A nanobody against a Bifidobacterium phage tail protein

The starting design is a nanobody that sits against a phage tail protein from Bifidobacterium, using its three complementarity-determining regions (CDRs) and part of its framework. All structures and outcomes described here are computed rather than measured, and real binding may differ.

Target sequence: MSDVVSAVVYPGKLNLTAQQFEQIFGWQFSANTRVEATSPIVEWEDKKPTDKKKLFDGKPAYEARGLEAAALDPTTGEHELQVKGVKVRVRQPVSIPRWTAFVPEGNVTVTFSAFNGTLNCSVLVDNLVPVQRPQAK

Starting nanobody: QVQLQESGGGLVQAGGSLRLSCAASGNTSGIDVMGWYRQAPGKEREFVAGINPTYAKYADSVKGRFTISRDNAKNTVYLQMNSLKPEDTAVYYCAAGNGYSDEFYWGQGTQVTVSS

A model of the two together, with the target as the first chain:
Amino acid sequence: MSDVVSAVVYPGKLNLTAQQFEQIFGWQFSANTRVEATSPIVEWEDKKPTDKKKLFDGKPAYEARGLEAAALDPTTGEHELQVKGVKVRVRQPVSIPRWTAFVPEGNVTVTFSAFNGTLNCSVLVDNLVPVQRPQAK
Amino acid sequence: QVQLQESGGGLVQAGGSLRLSCAASGNTSGIDVMGWYRQAPGKEREFVAGINPTYAKYADSVKGRFTISRDNAKNTVYLQMNSLKPEDTAVYYCAAGNGYSDEFYWGQGTQVTVSS
Repeated sequence: MSDVVSAVVYPGKLNLTAQQFEQIFGWQFSANTRVEATSPIVEWEDKKPTDKKKLFDGKPAYEARGLEAAALDPTTGEHELQVKGVKVRVRQPVSIPRWTAFVPEGNVTVTFSAFNGTLNCSVLVDNLVPVQRPQAK
Repeated sequence: QVQLQESGGGLVQAGGSLRLSCAASGNTSGIDVMGWYRQAPGKEREFVAGINPTYAKYADSVKGRFTISRDNAKNTVYLQMNSLKPEDTAVYYCAAGNGYSDEFYWGQGTQVTVSS
């Protein structure tokens, strides 16, 4: 029996199709205000933003600030379980209307990181598309 | 060019229920979302619930107690408010517009008072 437990460095990255993301996480995204993701994410130095674009797999990305993630509630069949602490990023500029549910299209990269004992989650998507069928009550 | 007319407010005991209605009239062709905001005395107006043809979204403070619905044939949105608390006391405002716009048409507001 080994007495040594190796520290696990979480590599922190899942590269998924939109279908795999739906099957594994099944989150939908919506906001209470319109979301304008028009400025690329930039590098930070000394707690200040710089002019230098931050690269995600060699390409810039845009933060869709204001999108909230919701998981399927199995008791209601609705996407009502809030998932806190999720940042949503997109590969190109996007405008998202309020009170509309969106799901990923294309490739999805889910990144987890442990920082100061806190787990952070980001979801980087090629595109977001509205949920196509009526779900409003 | 769009008029919103609210109804259904009033005085109710804690734990009770009210149903608010808001009918839109005029040129409603540019309206794809409708919703409810509220403003308590001395506080900023806050989001309560919003709806489009395929989705409804709620503020955390009202989830499970309030239900928004829409009758598209009547251009009317409803807010069913159950399990009311004194903290729900506010003027409730109907809002309607385009989901991409920062500007709404607004109703005049209807008072909801929940007594303890």

Residues are numbered sequentially along each chain, not by an antibody scheme. The interface centres on the target's Trp99, a loop residue surrounded by the binder's Val33, Tyr37, Phe47, Tyr55, Lys57 and Phe104. The CDR3 backbone hydrogen bonds to the neighbouring target Arg98, while salt bridges join binder Lys57 to target Glu68 and binder Asp102 to target Arg34. Each variant is made from the template, the best nanobody so far.

When tyrosine replaces Gly99 and lysine replaces Phe104, both in CDR3, contact with the target should weaken sharply. In the template, Gly99 pairs backbone to backbone with target Arg98, and Phe104 lies against target Arg98 and Trp99. The variant cannot be placed reliably. Crowding at the glycine site and repulsion between lysine and arginine are both plausible causes.

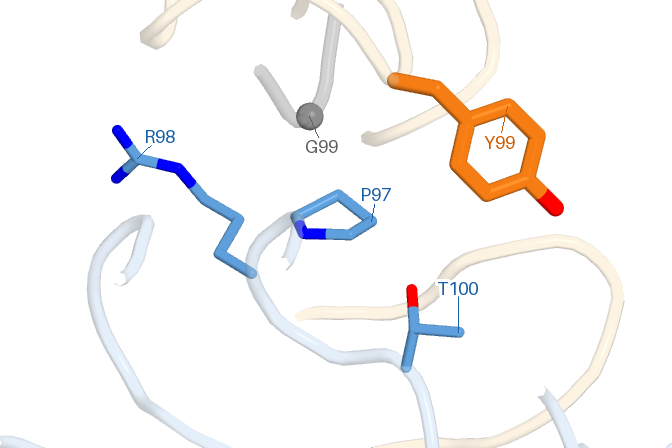
Tyrosine in place of Gly99, overlaid on the template's pose near target Pro97, Arg98 and Thr100, with the old side chain gray, the new one orange and target residues blue. These views use one predicted model apiece and draw its polar contacts as dashes; only those that persist from model to model count as bonds in the text.

Our model suggests that serine in place of Asn52, with valine in place of Thr54, enhances recognition of the target. In CDR2, Ser52 keeps the hydrogen bond to the backbone of target Trp99 but gives up the one to Thr100. Val54 rests against target Arg133, which threonine only grazed. The added packing may outweigh the lost bond, though neither substitution is tested alone. This variant becomes the template.

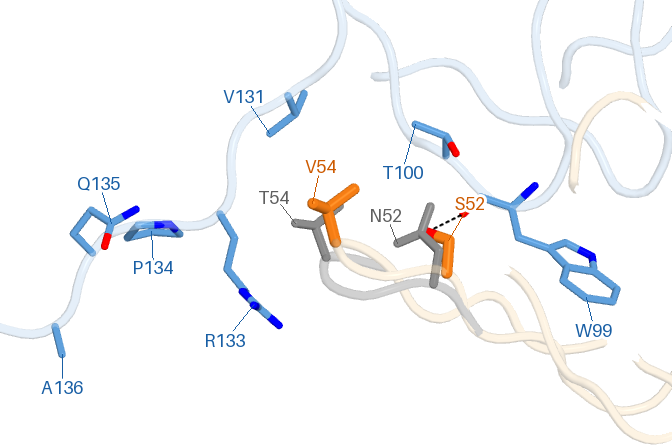
Serine in place of Asn52 and valine in place of Thr54, with target Trp99, Thr100 and Arg133.

The next variant carries lysine in place of Val54, isoleucine in place of Asp102 and tyrosine in place of Phe104; predicted binding is greatly diminished. No dependable pose emerges. Isoleucine cannot keep the salt bridge to target Arg34, and lysine would bring a like charge toward target Arg133, so electrostatics may be responsible.

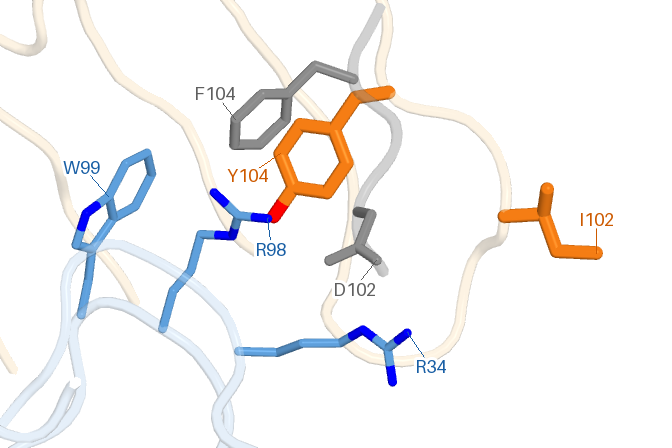
Isoleucine in place of Asp102 and tyrosine in place of Phe104, overlaid on the template's pose near target Arg34, Arg98 and Trp99.

When aspartate replaces Val33, phenylalanine replaces Tyr55 and arginine replaces Lys57, binding is expected to fall steeply. All three original residues touch target Trp99, and the variant's position is uncertain. Burying a carboxylate from CDR1 against that indole ring is probably costly, and arginine may not reproduce the lysine's bonds to target Ser30 and Glu68.

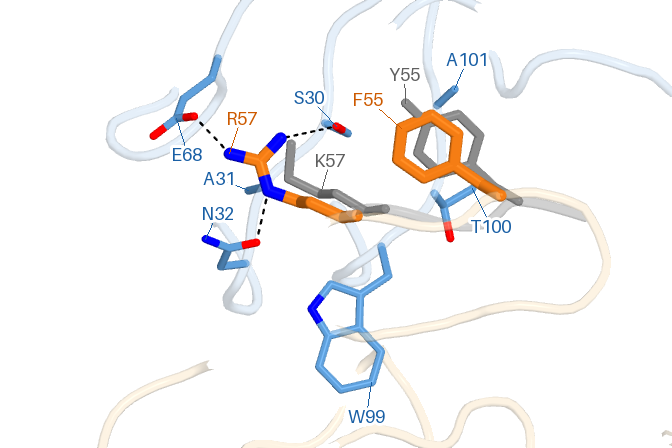
Phenylalanine in place of Tyr55 and arginine in place of Lys57, with target Ser30, Glu68 and Trp99.

Modelling suggests that phenylalanine in place of Gly35, leucine in place of Gly50 and lysine in place of Tyr55 severely hinder recognition, leaving no credible pose. Both glycines lie just within reach of target Trp99, so larger residues may take up room it needs. The tyrosine ring that lines the same site is also gone.

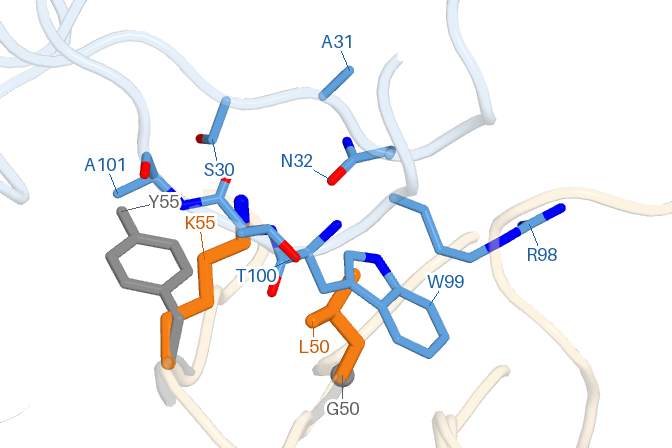
Leucine in place of Gly50 and lysine in place of Tyr55, overlaid on the template's pose near target Ser30, Trp99 and Thr100.

Another variant has valine in place of Tyr100, tryptophan in place of Asp102 and glutamate in place of Phe104; computed binding is much reduced. The substitutions remove the ring lying along target Ser95, Ile96 and Pro97, the charge paired with Arg34, and the hydrophobic cover on Arg98 and Trp99. Without a reliable pose, these CDR3 losses cannot be weighed separately.

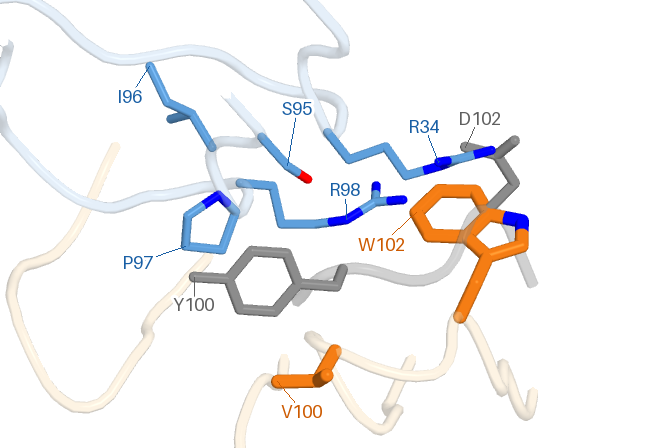
Valine in place of Tyr100 and tryptophan in place of Asp102, overlaid on the template's pose near target Arg34, Ile96 and Pro97.

When tyrosine replaces Val54, contact with the target should strengthen. Valine meets only target Arg133, whereas tyrosine also reaches Gln132 and Pro134. Its broad ring probably suits the nonpolar surface of the proline and the arginine's stem. The gain belongs to this single substitution, which joins Ser52 in the template.

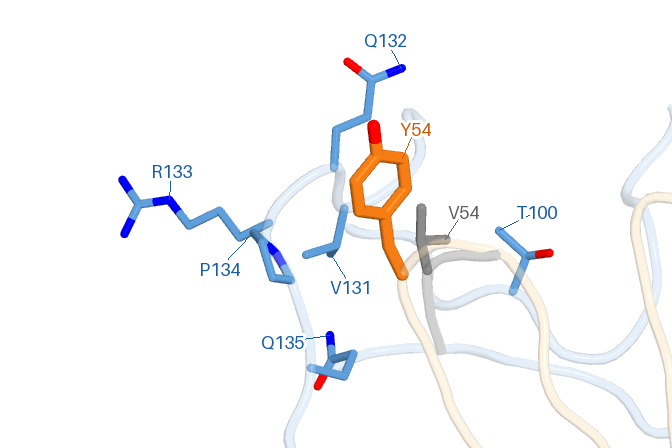
Tyrosine in place of Val54, with target Gln132, Arg133 and Pro134.

Our model suggests that phenylalanine in place of Tyr55, with tryptophan in place of Asp102, strongly hinders recognition. The variant finds no convincing placement. It lacks both the hydroxyl available to bond with target Ser30 and the carboxylate that pairs with target Arg34, and either loss could matter.

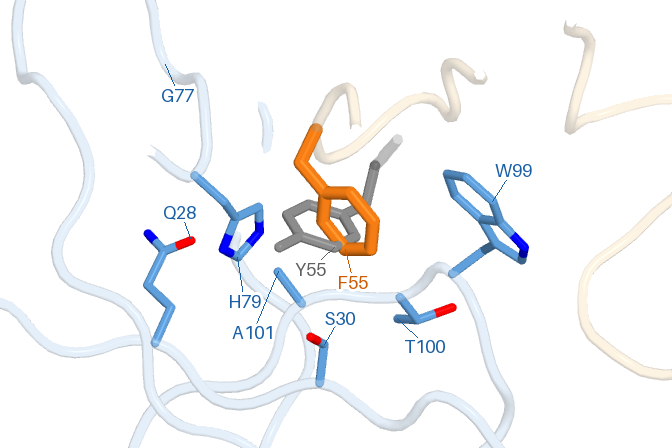
Phenylalanine in place of Tyr55, with target Ser30, Trp99, Thr100 and Ala101.

With valine in place of Tyr55, predicted binding is greatly diminished. Valine still touches target Trp99, Thr100 and Ala101 but loses both the hydrogen bond and the packing with Ser30. Elsewhere, binder Ser52 gains contact with target Trp99, while binder Tyr100 leaves target Ser95 and Ile96. A short, branched side chain apparently cannot supply the reach and polar tip of tyrosine.

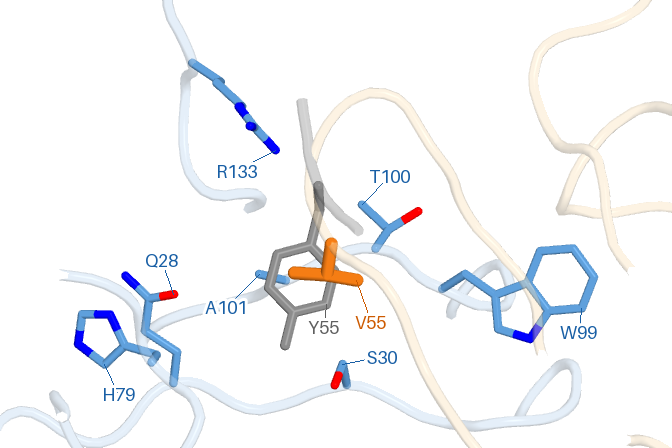
Valine in place of Tyr55, with target Ser30, Trp99, Thr100 and Ala101.

When isoleucine replaces Gly50 and tryptophan replaces Ile51, contact should weaken markedly. Ile50 now presses on target Trp99, and Trp51 finds no lasting partner. The nanobody shifts: its Tyr54 gains target Thr100, Ala101 and Val131, but its framework Tyr37 and Phe47 lose Trp99, and Phe47 also loses target Asn32. Bulk at position 50 may wedge the framework away.

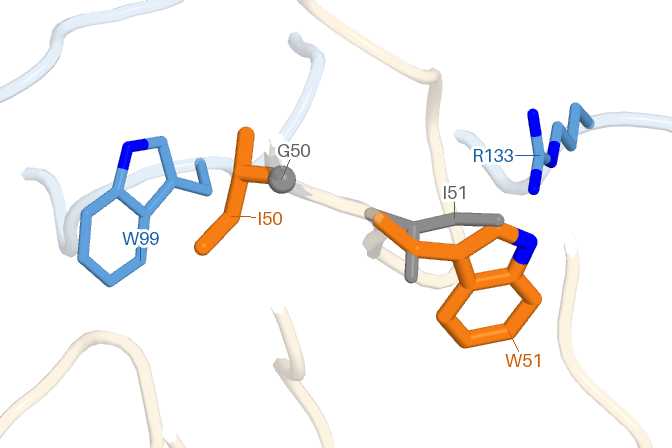
Isoleucine in place of Gly50 and tryptophan in place of Ile51, with the template overlaid on the variant's pose near target Trp99 and Arg133.

Modelling suggests that phenylalanine in place of Ser52, with leucine in place of Tyr55, greatly impairs recognition. No trustworthy pose results. Neither new side chain can hydrogen bond, so the links to the target's Trp99 backbone and Ser30 are presumably lost.

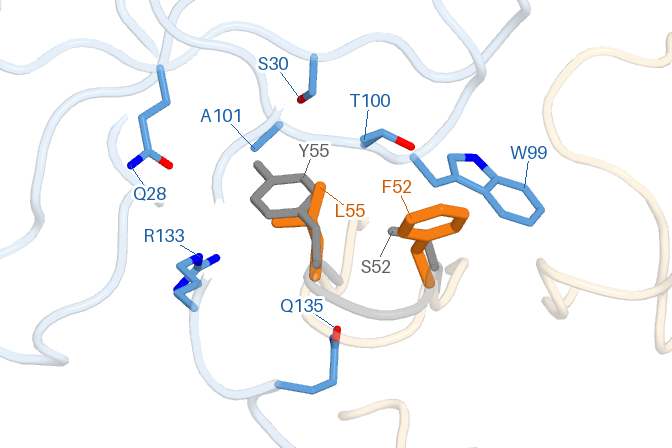
Phenylalanine in place of Ser52 and leucine in place of Tyr55, with target Ser30, Trp99 and Thr100.

A further variant has alanine in place of Gly50 and asparagine in place of Ser52; expected binding is far lower, and its placement is unresolved. Asparagine is accommodated in the starting design, which casts suspicion on the added methyl group near target Trp99, although alanine is not tested alone.

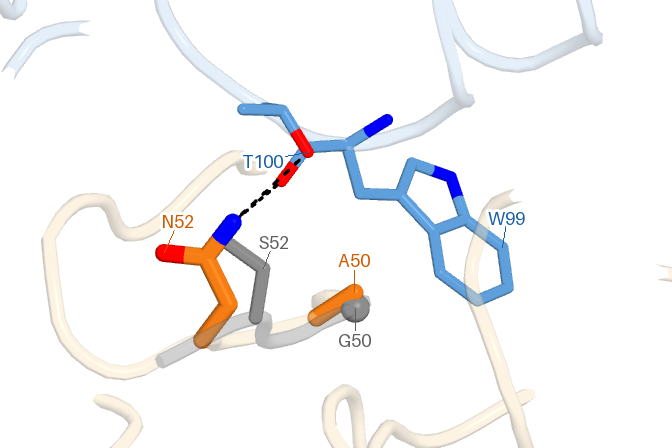
Alanine in place of Gly50 and asparagine in place of Ser52, with target Trp99 and Thr100.

When tyrosine replaces Gly50, glycine replaces Tyr100 and glutamate replaces Phe104, contact should weaken drastically. The nanobody has no well-defined position. Its CDR3 loses the rings that cover the target from Ser95 to Trp99, while the new tyrosine may crowd that same tryptophan.

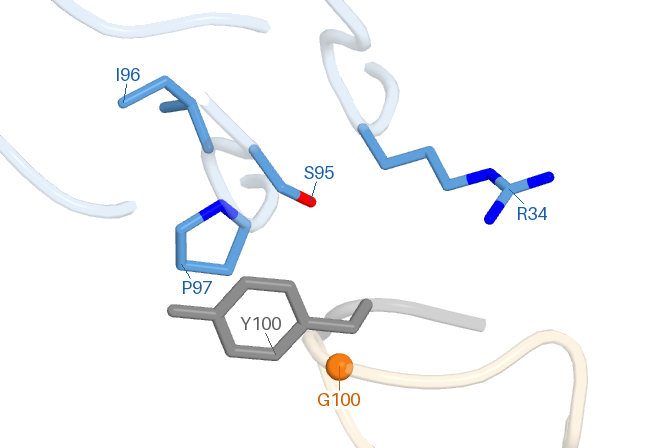
Glycine in place of Tyr100, overlaid on the template's pose near target Arg34, Ser95, Ile96 and Pro97.

Our model suggests that phenylalanine in place of Val33, with tryptophan in place of Tyr100, severely hinders recognition. Phe33 still meets target Trp99. Trp100 still covers target Ser95 to Pro97, but trades a backbone hydrogen bond to Arg34 for packing. The whole binder moves, so its Phe47 loses target Asn32 and Trp99, and its Lys57 no longer bonds to target Ser30. The larger rings seem to keep their own contacts at the expense of others.

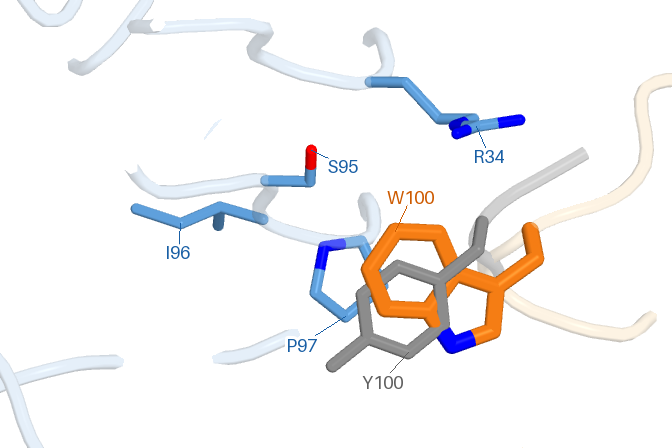
Tryptophan in place of Tyr100, with target Arg34, Ser95, Ile96 and Pro97.

With isoleucine in place of Thr28, threonine in place of Tyr54 and leucine in place of Phe104, predicted binding is enhanced. Position 28 in CDR1 makes no stable contact before or after. Thr54 merely skims the target, and Leu104 keeps target Arg98 but releases Trp99. Framework Lys63 gains contact with target Glu80, while binder Tyr55 stops packing against target Ser30. These contacts do not readily explain the gain, and no single substitution can be credited. All three are kept.

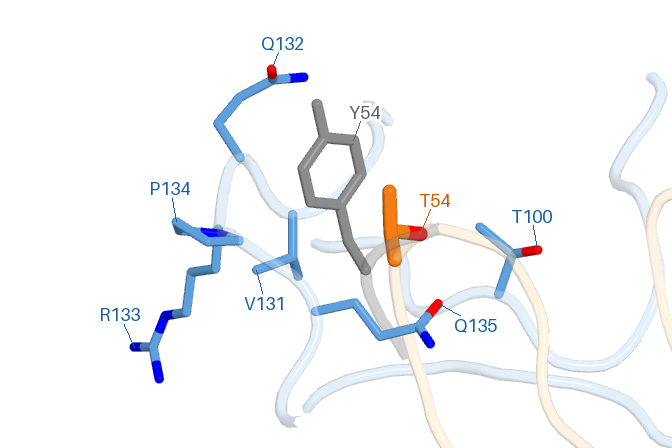
Threonine in place of Tyr54, with target Thr100, Arg133 and Gln135.

This variant is the best overall and is predicted to bind far better than the start. It differs by Ile28, Ser52 and Leu104, position 54 having returned to threonine.

Final nanobody: QVQLQESGGGLVQAGGSLRLSCAASGNISGIDVMGWYRQAPGKEREFVAGISPTYAKYADSVKGRFTISRDNAKNTVYLQMNSLKPEDTAVYYCAAGNGYSDELYWGQGTQVTVSS

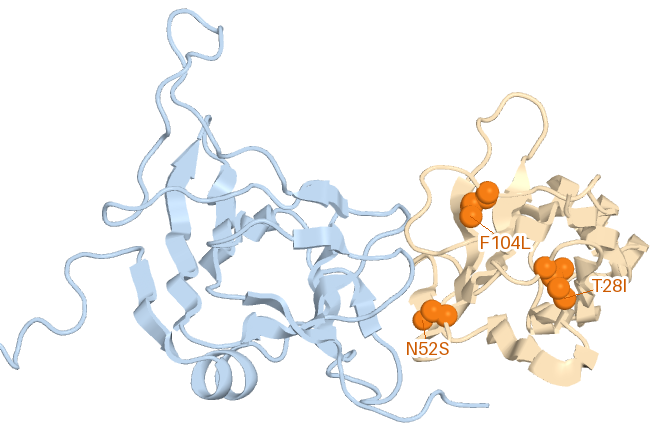
The whole final complex, with the target pale blue, the binder pale orange and side chains that differ from the start as orange spheres.

The predictions favor a binder that encloses target Trp99 without crowding it: compact, hydrophobic Val33, aromatic Tyr37 and Phe47, glycines at 35 and 50, and a small hydrogen-bonding serine at 52. They favor tyrosine at 55, whose ring lines this site and which bonds to target Glu80 in the confidently modelled final complex, and Lys57 for target Ser30 and Glu68. Framework Asp60 and Lys63 add bonds to the target backbone at Gln82 and Glu80, respectively.

In CDR3 they favor Gly99 and Ser101 for backbone bonds to target Arg98, Tyr100 along target Ser95 to Pro97, acidic Asp102 opposite target Arg34, and a hydrophobic leucine or phenylalanine at 104. Binder position 54 is more permissive, accepting threonine, valine or tyrosine. The changes to avoid, inferred mostly from combined substitutions, are added bulk or new charge around target Trp99, loss of the salt bridge to Arg34, and replacement of the binder's Tyr55.